Engineer: The target is an ECF-subfamily RNA polymerase sigma-70 factor from Actinomycetes: MSRTTRAVADGPSERLTAAVQAHGSDVLAYLQRRVRPTEDAADLLSEVFVIAWRKVDHLPAADEPLRMWLFVTARNVLANHVRGTRRADDLAAALRTQLAEQLRTQPAAASPSSSSVSVEEALDALPDAQRELVRLVHWEGFSIAEAAQMTDVTASTARSRYAAARATLAARLKPARPPVVVAVGP

The starting design is a 68-residue minibinder: MEEWRKYLPYLRRTYEAILKLNGSEEEAGDLFINLILAVGEKIKNGESREEILRFIREFEEAVKRAAQ

Here is the predicted structure of the unmutated complex.
């Protein structure tokens, strides 16, 4: 019996539609966590779909690889967006520096997010690659193998980086992973 | 394919309206995904640009009504 029997009901368009229905909100949330303003996530997700439909006949046939394909594509679309934003921010920073040289202005104040300080500070202490692996595993719920795909490294490299990040976080957050430290009296 | 790009500004405006629905970001995302899928089906089925834009506008209007 040939295993190459064609399944008409499982066409590439139908598989993409099912994957978007099952995973699209998670891809959107991934983008929302990484872009400012948050509304830009809609533009980025829409671009992911433009790419997916353009390539629909070449997408992975199985759901799990297709899910990962969507996330990797979103990462690439995000990277292009971040690069463009950084160029604009760099220009704005250069303009502010030029104005500051003329006016001798003070630096802007820091963020007021002190209530989550220990976790956020610990994450900020990680190298960018390690911080992203931690976020992929803990916020997006990826396995280490999936996070390796999202960061373009081998699973072995991702495991090593994740272990290093875990060790750094453990050292900085000794009492508790979430900052649930209260001055407790019975 | 390139037809999708014509709808992006309208989809973004509708997403902005969806975010005002007082639901969680997860619920807003689900609704936006449904809109995206519906537009994709209409493009695949060869519906005219005017019909697709009308659909997106009607979707946005329904969202705004639900928000208030």
């Amino acid at each position: 019996m040939s295993r190459t029997t064609r399944a008409v009901a499982d066409g590439p368009s139908e598989r993409l539609t099912a994957a978007v229905q099952a995973h699209g909100s998670d891809v959107l949330a991934y983008l929302q966590r990484r872009v400012r303003p948050t509304e830009d996530a809609a533009d980025l997700l829409s671009e992911v779909f433009v790419i997916a439909w353009r390539k629909v006949d070449h997408l992975p046939a199985a759901d799990e690889p297709l899910r990962m394909w969507l996330f990797v594509t979103a990462r690439n679309v995000l990277a292009n967006h971040v690069r463009g934003t950084r160029r604009a921010d760099d220009l704005a920073a250069a303009l502010r520096t030029q104005l500051a040289e003329q006016l001798r202005t003070q630096p802007a104040a820091a963020s007021p997010s002190s209530s989550s300080v220990s976790v956020e500070e610990a994450l900020d202490a990680l190298p960018d690659a390690q911080r992203e692996l931690v976020r992929l595993v803990h916020w997006e719920g990826f396995s280490i193998a999936e996070a390796a795909q999202m960061t373009d490294v081998t699973a072995s490299t991702a495991r090593s980086r994740y272990a290093a990040a875990r060790a750094t976080l453990a050292a900085r957050l000794k009492p508790a992973r979430p900052p649930v430290v209260v001055a407790v009296g019975p | 394919m390139e037809e999708w790009r014509k709808y992006l500004p309208y989809l973004r405006r509708t997403y902005e309206a969806i975010l005002k629905l007082n639901g969680s970001e997860e619920e807003a995302g689900d609704l936006f995904i449904n809109l995206i899928l519906a537009v994709g089906e209409k493009i695949k089925n060869g519906e005219s640009r005017e019909e697709i834009l009308r659909f997106i506008r009607e979707f946005e209007e329904a969202v705004k009504r639900a928000a208030q």

What is the site like?

Analyst: It is mostly helical. Target Val20, Leu28, Ala42, Leu45, Phe49, Val50 and Trp53 offer a hydrophobic surface, alongside acidic Glu39, Asp40, Asp43 and Glu47. The binder's first two helices face it. All structures and binding outcomes here are predictions, with no affinity measurements behind them.

Engineer: With the start as the reference, what does p.Glu16Arg do?

Analyst: Binder Glu16, in helix 1, lies against target Glu39. The mutation is predicted to diminish binding. The mutant has no reliable pose, and the contacts don't explain why, since arginine should suit an acidic neighbour.

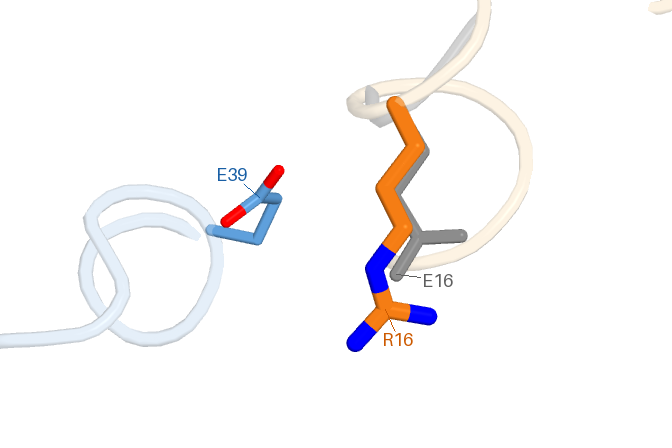
The p.Glu16Arg mutant is laid onto the reference pose, with the old side chain gray, the new one orange and target Glu39 blue. Here and below, any dashes link polar atoms that lie close in one sampled model; a bond that most other predictions lack is treated as absent in the text.

Engineer: What about p.Leu8Phe with p.Arg12Asn?

Analyst: In helix 1, binder Leu8 touches target Ser46, while binder Arg12 forms salt bridges with target Asp40 and Asp43. Predicted affinity is lower, and the binder's placement becomes uncertain. Lost charge pairing or added bulk could be responsible.

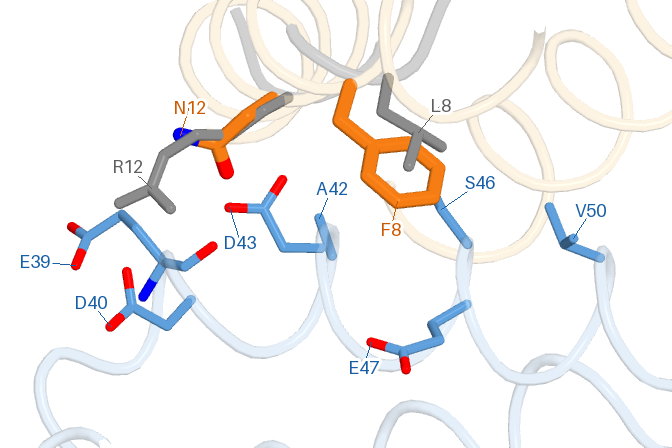
Mutations p.Leu8Phe and p.Arg12Asn appear with target Asp40, Asp43 and Ser46.

Engineer: And p.Tyr15Glu with p.Ile36Lys?

Analyst: Binder Tyr15, in helix 1, contacts target Leu28, Glu39 and Ala42 and hydrogen-bonds to target Gln32. Binder Ile36, in helix 2, meets target Phe49. The pair is expected to hurt. No dependable complex emerges, perhaps because both mutations put charges against hydrophobic surface.

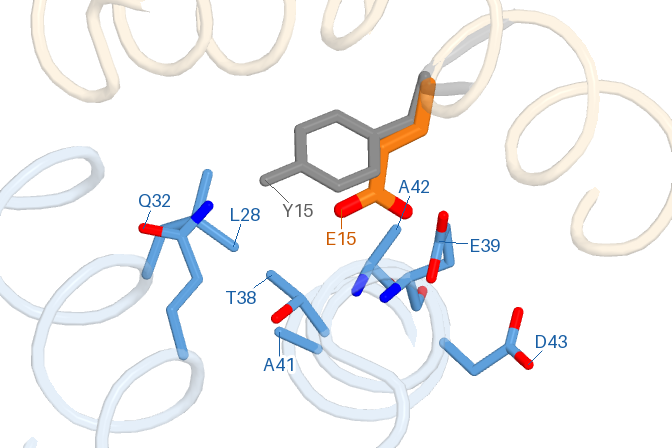
Mutation p.Tyr15Glu is overlaid on the reference pose near target Leu28, Gln32 and Glu39.

Engineer: How does p.Tyr15Thr fare alone?

Analyst: It removes the ring lying against target Leu28 and Ala42, and is predicted to diminish binding. The pose is unresolved. Threonine keeps a hydroxyl but is probably too short to fill that space or reach target Gln32.

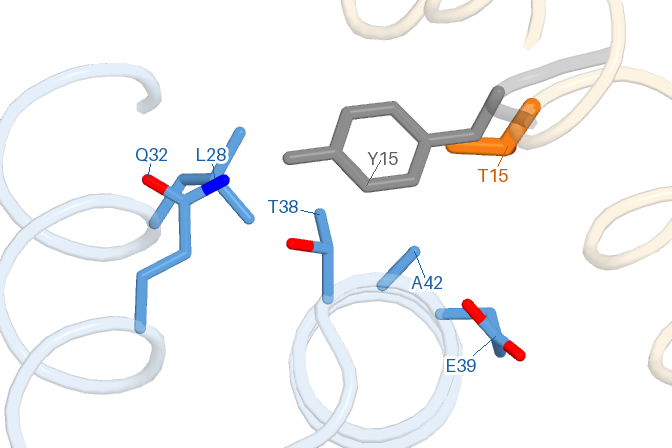
Mutation p.Tyr15Thr is shown with target Leu28, Gln32 and Ala42.

Engineer: What happens with p.Arg5Lys and p.Leu37Asn?

Analyst: Binder Arg5, in helix 1, pairs with target Glu47 and sits near like-charged target Arg54. Binder Leu37, in helix 2, covers target Val20 and Gln21. Predicted affinity is lower, with no trustworthy pose. Lysine keeps the charge, so lost leucine packing is a plausible cause, though neither mutation is isolated.

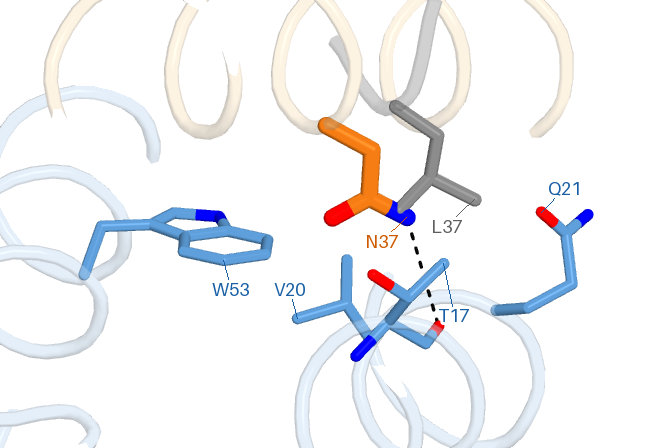
Mutation p.Leu37Asn is drawn beside target Val20 and Gln21.

Engineer: And p.Arg12Pro?

Analyst: Binder Arg12 rests on target Glu39 besides bridging to target Asp40 and Asp43. Replacing it is expected to hurt, and placement is unclear. Proline removes the charge and probably disrupts helix 1.

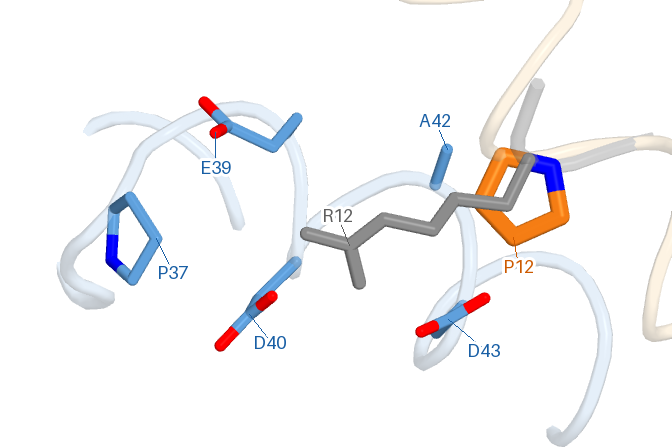
Mutation p.Arg12Pro appears with target Glu39, Asp40 and Asp43.

Engineer: What does p.Trp4Phe do?

Analyst: Binder Trp4, early in helix 1, touches target Val50 and Trp53. The mutation is predicted to boost binding greatly. Phenylalanine keeps target Val50 and trades target Trp53 for Ser46, suggesting that the smaller ring seats more comfortably against that helix. This mutant becomes the reference.

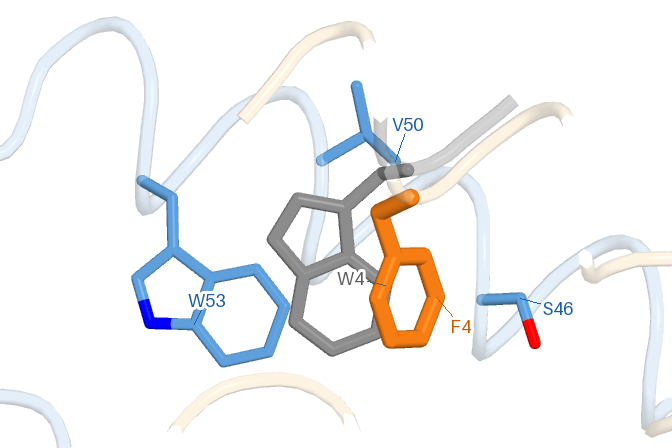
Mutation p.Trp4Phe is shown with target Ser46, Val50 and Trp53.

Engineer: On that background, what about p.Arg5Asn with p.Arg12Tyr?

Analyst: Binder Arg5 pairs with target Glu47 and now touches target Val50, while binder Arg12 still bridges to target Asp40 and Asp43. Predicted affinity is much lower. No reliable pose remains, plausibly because neutral side chains cannot replace those salt bridges.

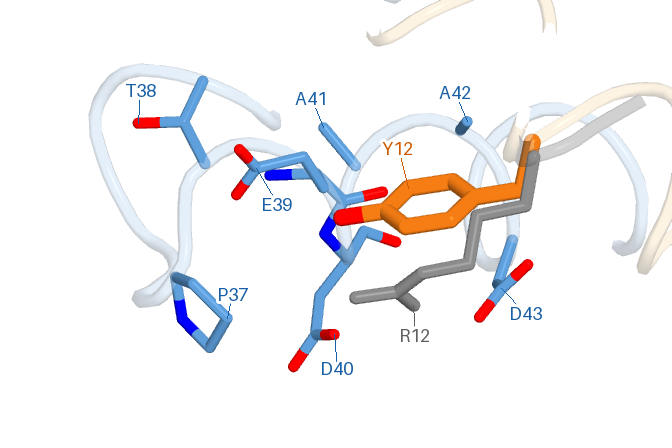
Mutation p.Arg12Tyr is overlaid on the reference pose near target Glu39, Asp40 and Asp43.

Engineer: And p.Asn34Asp with p.Ile36Leu?

Analyst: In helix 2, binder Asn34 hydrogen-bonds to target Gln21, and binder Ile36 contacts target Leu45 and Phe49. Predicted affinity is about the same, so the reference stays. Aspartate makes no lasting contact, while leucine retains target Leu45. The hydrogen bond seems dispensable, and a similar hydrophobic side chain adequate.

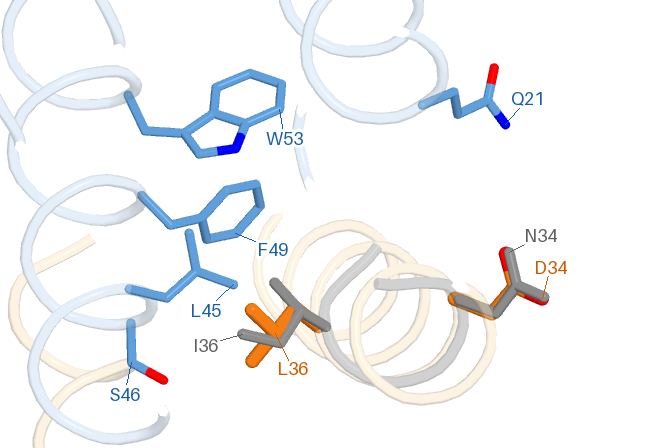
Mutations p.Asn34Asp and p.Ile36Leu appear with target Gln21, Leu45 and Phe49.

Engineer: How about p.Tyr15Gln with p.Asp30Gly?

Analyst: Binder Tyr15 spans target Leu28, Gln32, Glu39 and Ala42, and binder Asp30, in helix 2, hydrogen-bonds to target Ser25. The pair is expected to hurt badly, leaving the pose uncertain. Losing the ring, losing aspartate's hydrogen bond or loosening the helix with glycine could each contribute.

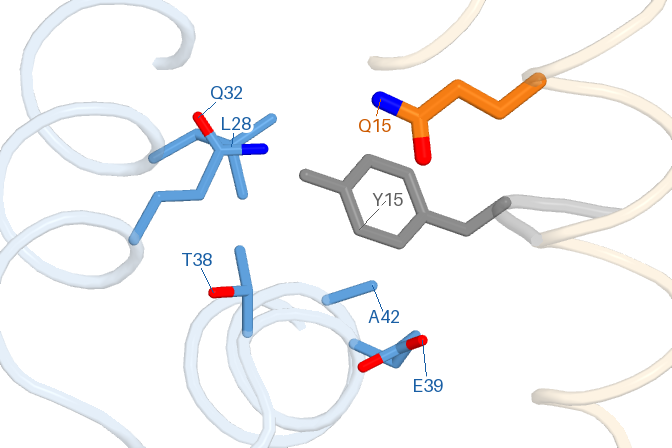
Mutation p.Tyr15Gln is drawn with target Leu28, Gln32 and Glu39.

Engineer: What of p.Ile33Trp with p.Asn34Gly?

Analyst: Binder Ile33, in helix 2, nestles against target Val20 and Gly24, while binder Asn34 bonds to target Gln21. The combination is predicted to diminish binding sharply. No convincing complex forms; tryptophan may be too large, and glycine may weaken the helix.

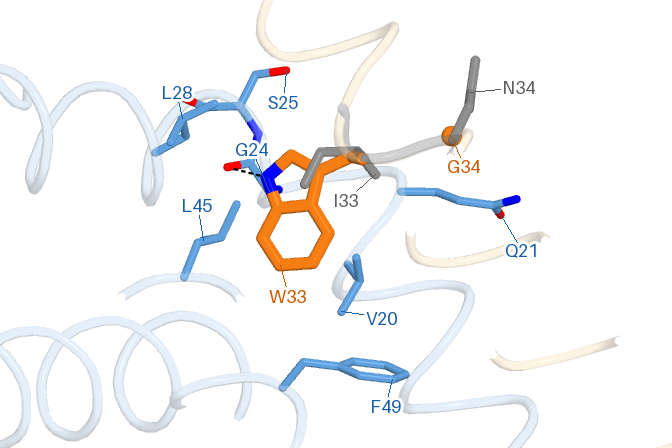
Mutations p.Ile33Trp and p.Asn34Gly appear with target Val20, Gln21 and Gly24.

Engineer: And p.Ile33Phe by itself?

Analyst: It replaces the same isoleucine over target Val20 and Gly24. Predicted affinity is far lower, and placement is unreliable. The target's glycine lets a helix approach closely, probably leaving too little room for an aromatic ring.

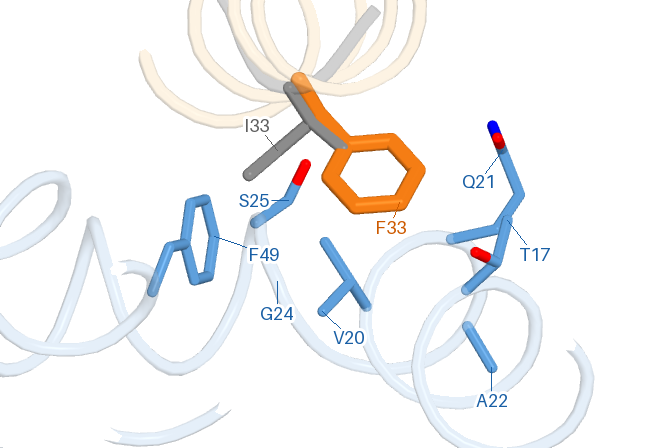
Mutation p.Ile33Phe is overlaid on the reference pose near target Val20 and Gly24.

Engineer: What about p.Tyr15Ile with p.Phe32Ser?

Analyst: Binder Tyr15 and Phe32 share target Leu28 and Ala42, and the phenylalanine, from helix 2, also reaches target Leu45. The pair is expected to hurt severely. The pose is undefined, perhaps because removing both rings empties a shared hydrophobic cluster.

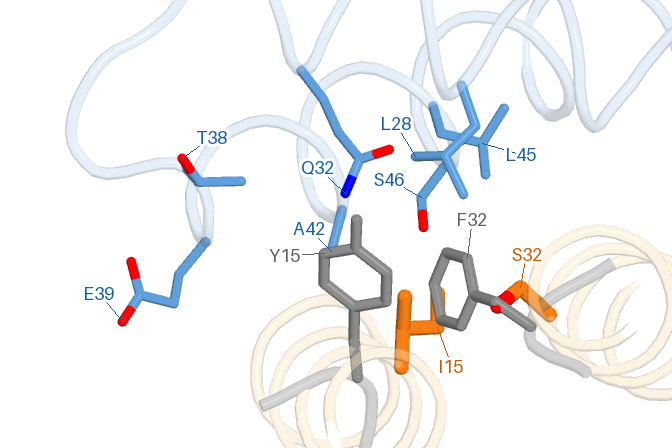
Mutations p.Tyr15Ile and p.Phe32Ser are shown with target Leu28, Ala42 and Leu45.

Engineer: And p.Leu8Met with p.Glu16Lys?

Analyst: Binder Leu8 touches target Ser46, and binder Glu16 touches target Glu39. The pair is predicted to boost binding, and both mutations join the reference. Methionine keeps target Ser46 and adds Asp43, while lysine forms a salt bridge with target Glu39. Flexible packing and charge pairing may both contribute, but neither is isolated. Arginine at binder position 16 fares worse on the starting background, so positive charge alone is an incomplete explanation.

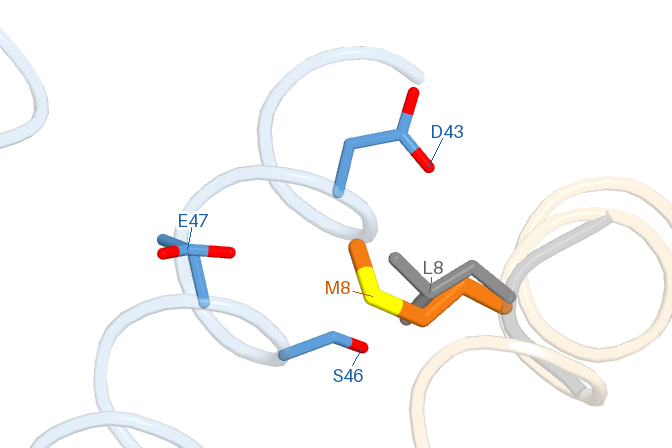
Mutation p.Leu8Met appears with target Asp43, Ser46 and Glu47.

Engineer: What does p.Glu26Lys do?

Analyst: Binder Glu26, in helix 2, has no persistent target contact. Predicted affinity is essentially unchanged, and the reference stays. Lysine only grazes target Ser25, probably too peripheral to matter. Binder Glu25 gains a hydrogen bond to target Gln32 and a salt bridge with target Arg33, without evident benefit.

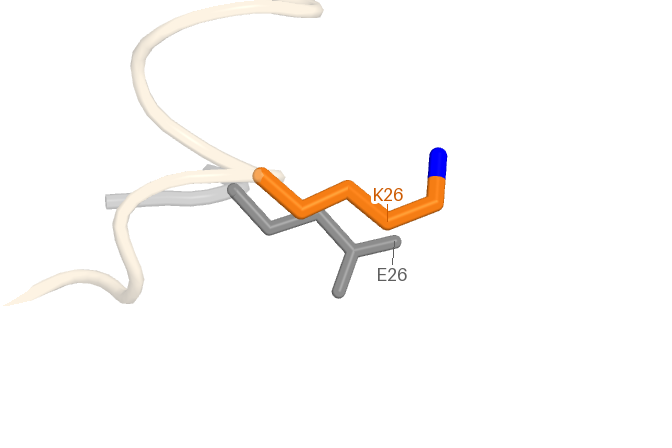
Mutation p.Glu26Lys is shown with no target residue near enough to draw.

Engineer: And p.Phe32Ser alone?

Analyst: Binder Phe32 sits on target Leu28, Ala42 and Leu45. The mutation is predicted to diminish binding greatly, with no dependable pose. Small, polar serine presumably cannot cover this hydrophobic patch, even with binder Tyr15 intact.

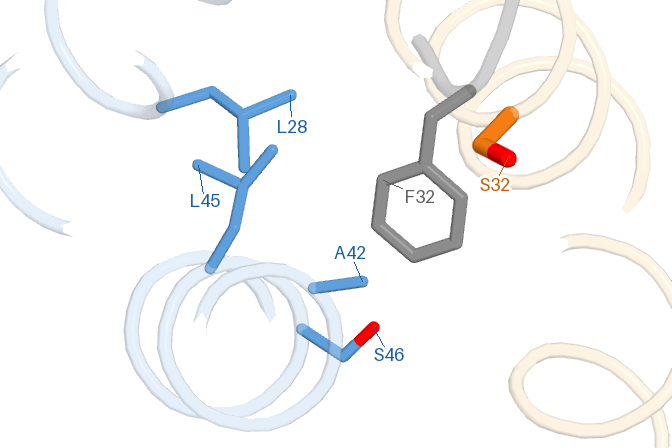
Mutation p.Phe32Ser is drawn with target Leu28, Ala42 and Leu45.

Engineer: How about p.Glu2Trp with p.Phe4Met?

Analyst: In helix 1, binder Glu2 forms a salt bridge with target Arg54, and binder Phe4 contacts target Ser46, Phe49 and Val50. Predicted affinity is much lower. Tryptophan leans on target Arg54, but methionine holds no stable contact. Binder Ile33 gains target Phe49, while binder Ile36, Leu37 and Lys44 lose target Leu45, Phe49 and Trp53, respectively, suggesting a shifted interface.

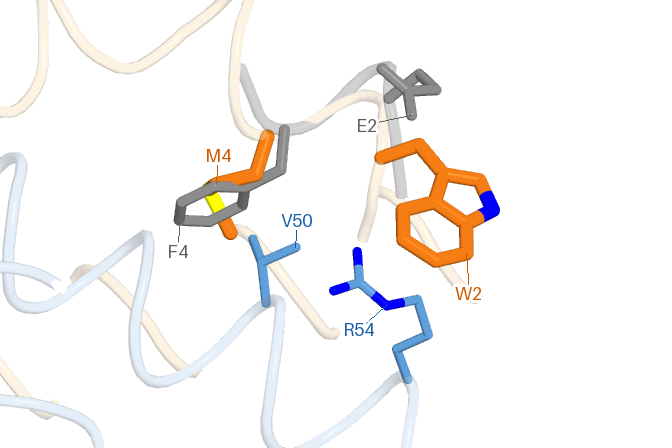
Mutations p.Glu2Trp and p.Phe4Met appear near target Val50 and Arg54, with the reference binder laid onto the new pose.

Engineer: And p.Glu2Trp alone?

Analyst: It removes the glutamate paired with target Arg54. Predicted affinity is about the same, so the reference stays. Tryptophan finds no lasting partner, and binder Asn34 gains a hydrogen bond to target Gln21. The salt bridge seems expendable, which points to p.Phe4Met as the main liability in the preceding pair.

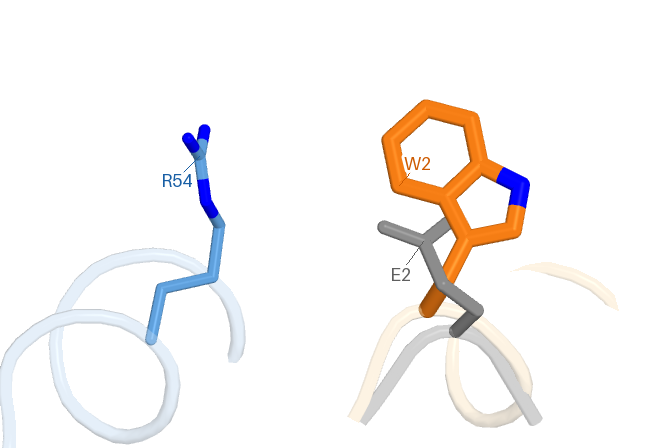
Mutation p.Glu2Trp is shown with target Arg54.

Engineer: Which design comes out best overall?

Analyst: The one carrying p.Trp4Phe, p.Leu8Met and p.Glu16Lys, with a confidently modelled interface and far higher predicted affinity than the start: MEEFRKYMPYLRRTYKAILKLNGSEEEAGDLFINLILAVGEKIKNGESREEILRFIREFEEAVKRAAQ

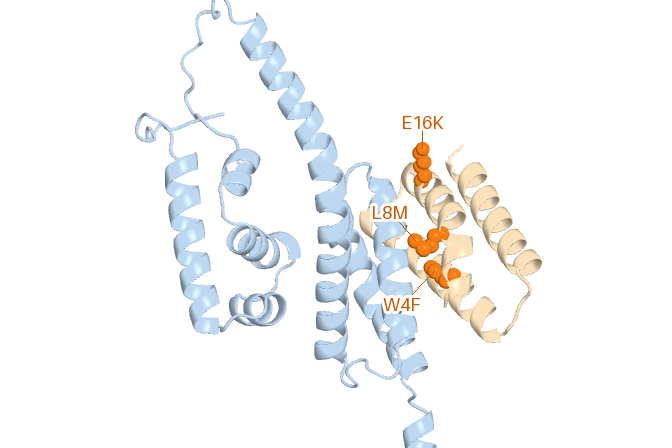
The final complex shows the target in pale blue, the binder in pale orange and the side chains that differ from the start as orange spheres.

Engineer: What does this target want from a binder?

Analyst: The predictions favor well-fitted hydrophobic side chains: binder Phe4 against target Phe49 and Val50, binder Tyr15 and Phe32 around target Leu28 and Ala42, and binder Ile33 over target Gly24. Aliphatic residues at binder positions 36 and 37 appear to support them. Along the acidic stretch, they favor binder Arg12 facing target Asp40 and Asp43, probably a positive residue at binder position 5, and binder Met8 and Lys16 together.

Binder positions 2, 26 and 34 look more tolerant. The predictions argue against tryptophan or, probably, methionine at binder position 4, proline at 12, arginine at 16, aromatic bulk at 33, and losing the rings at 15 or 32.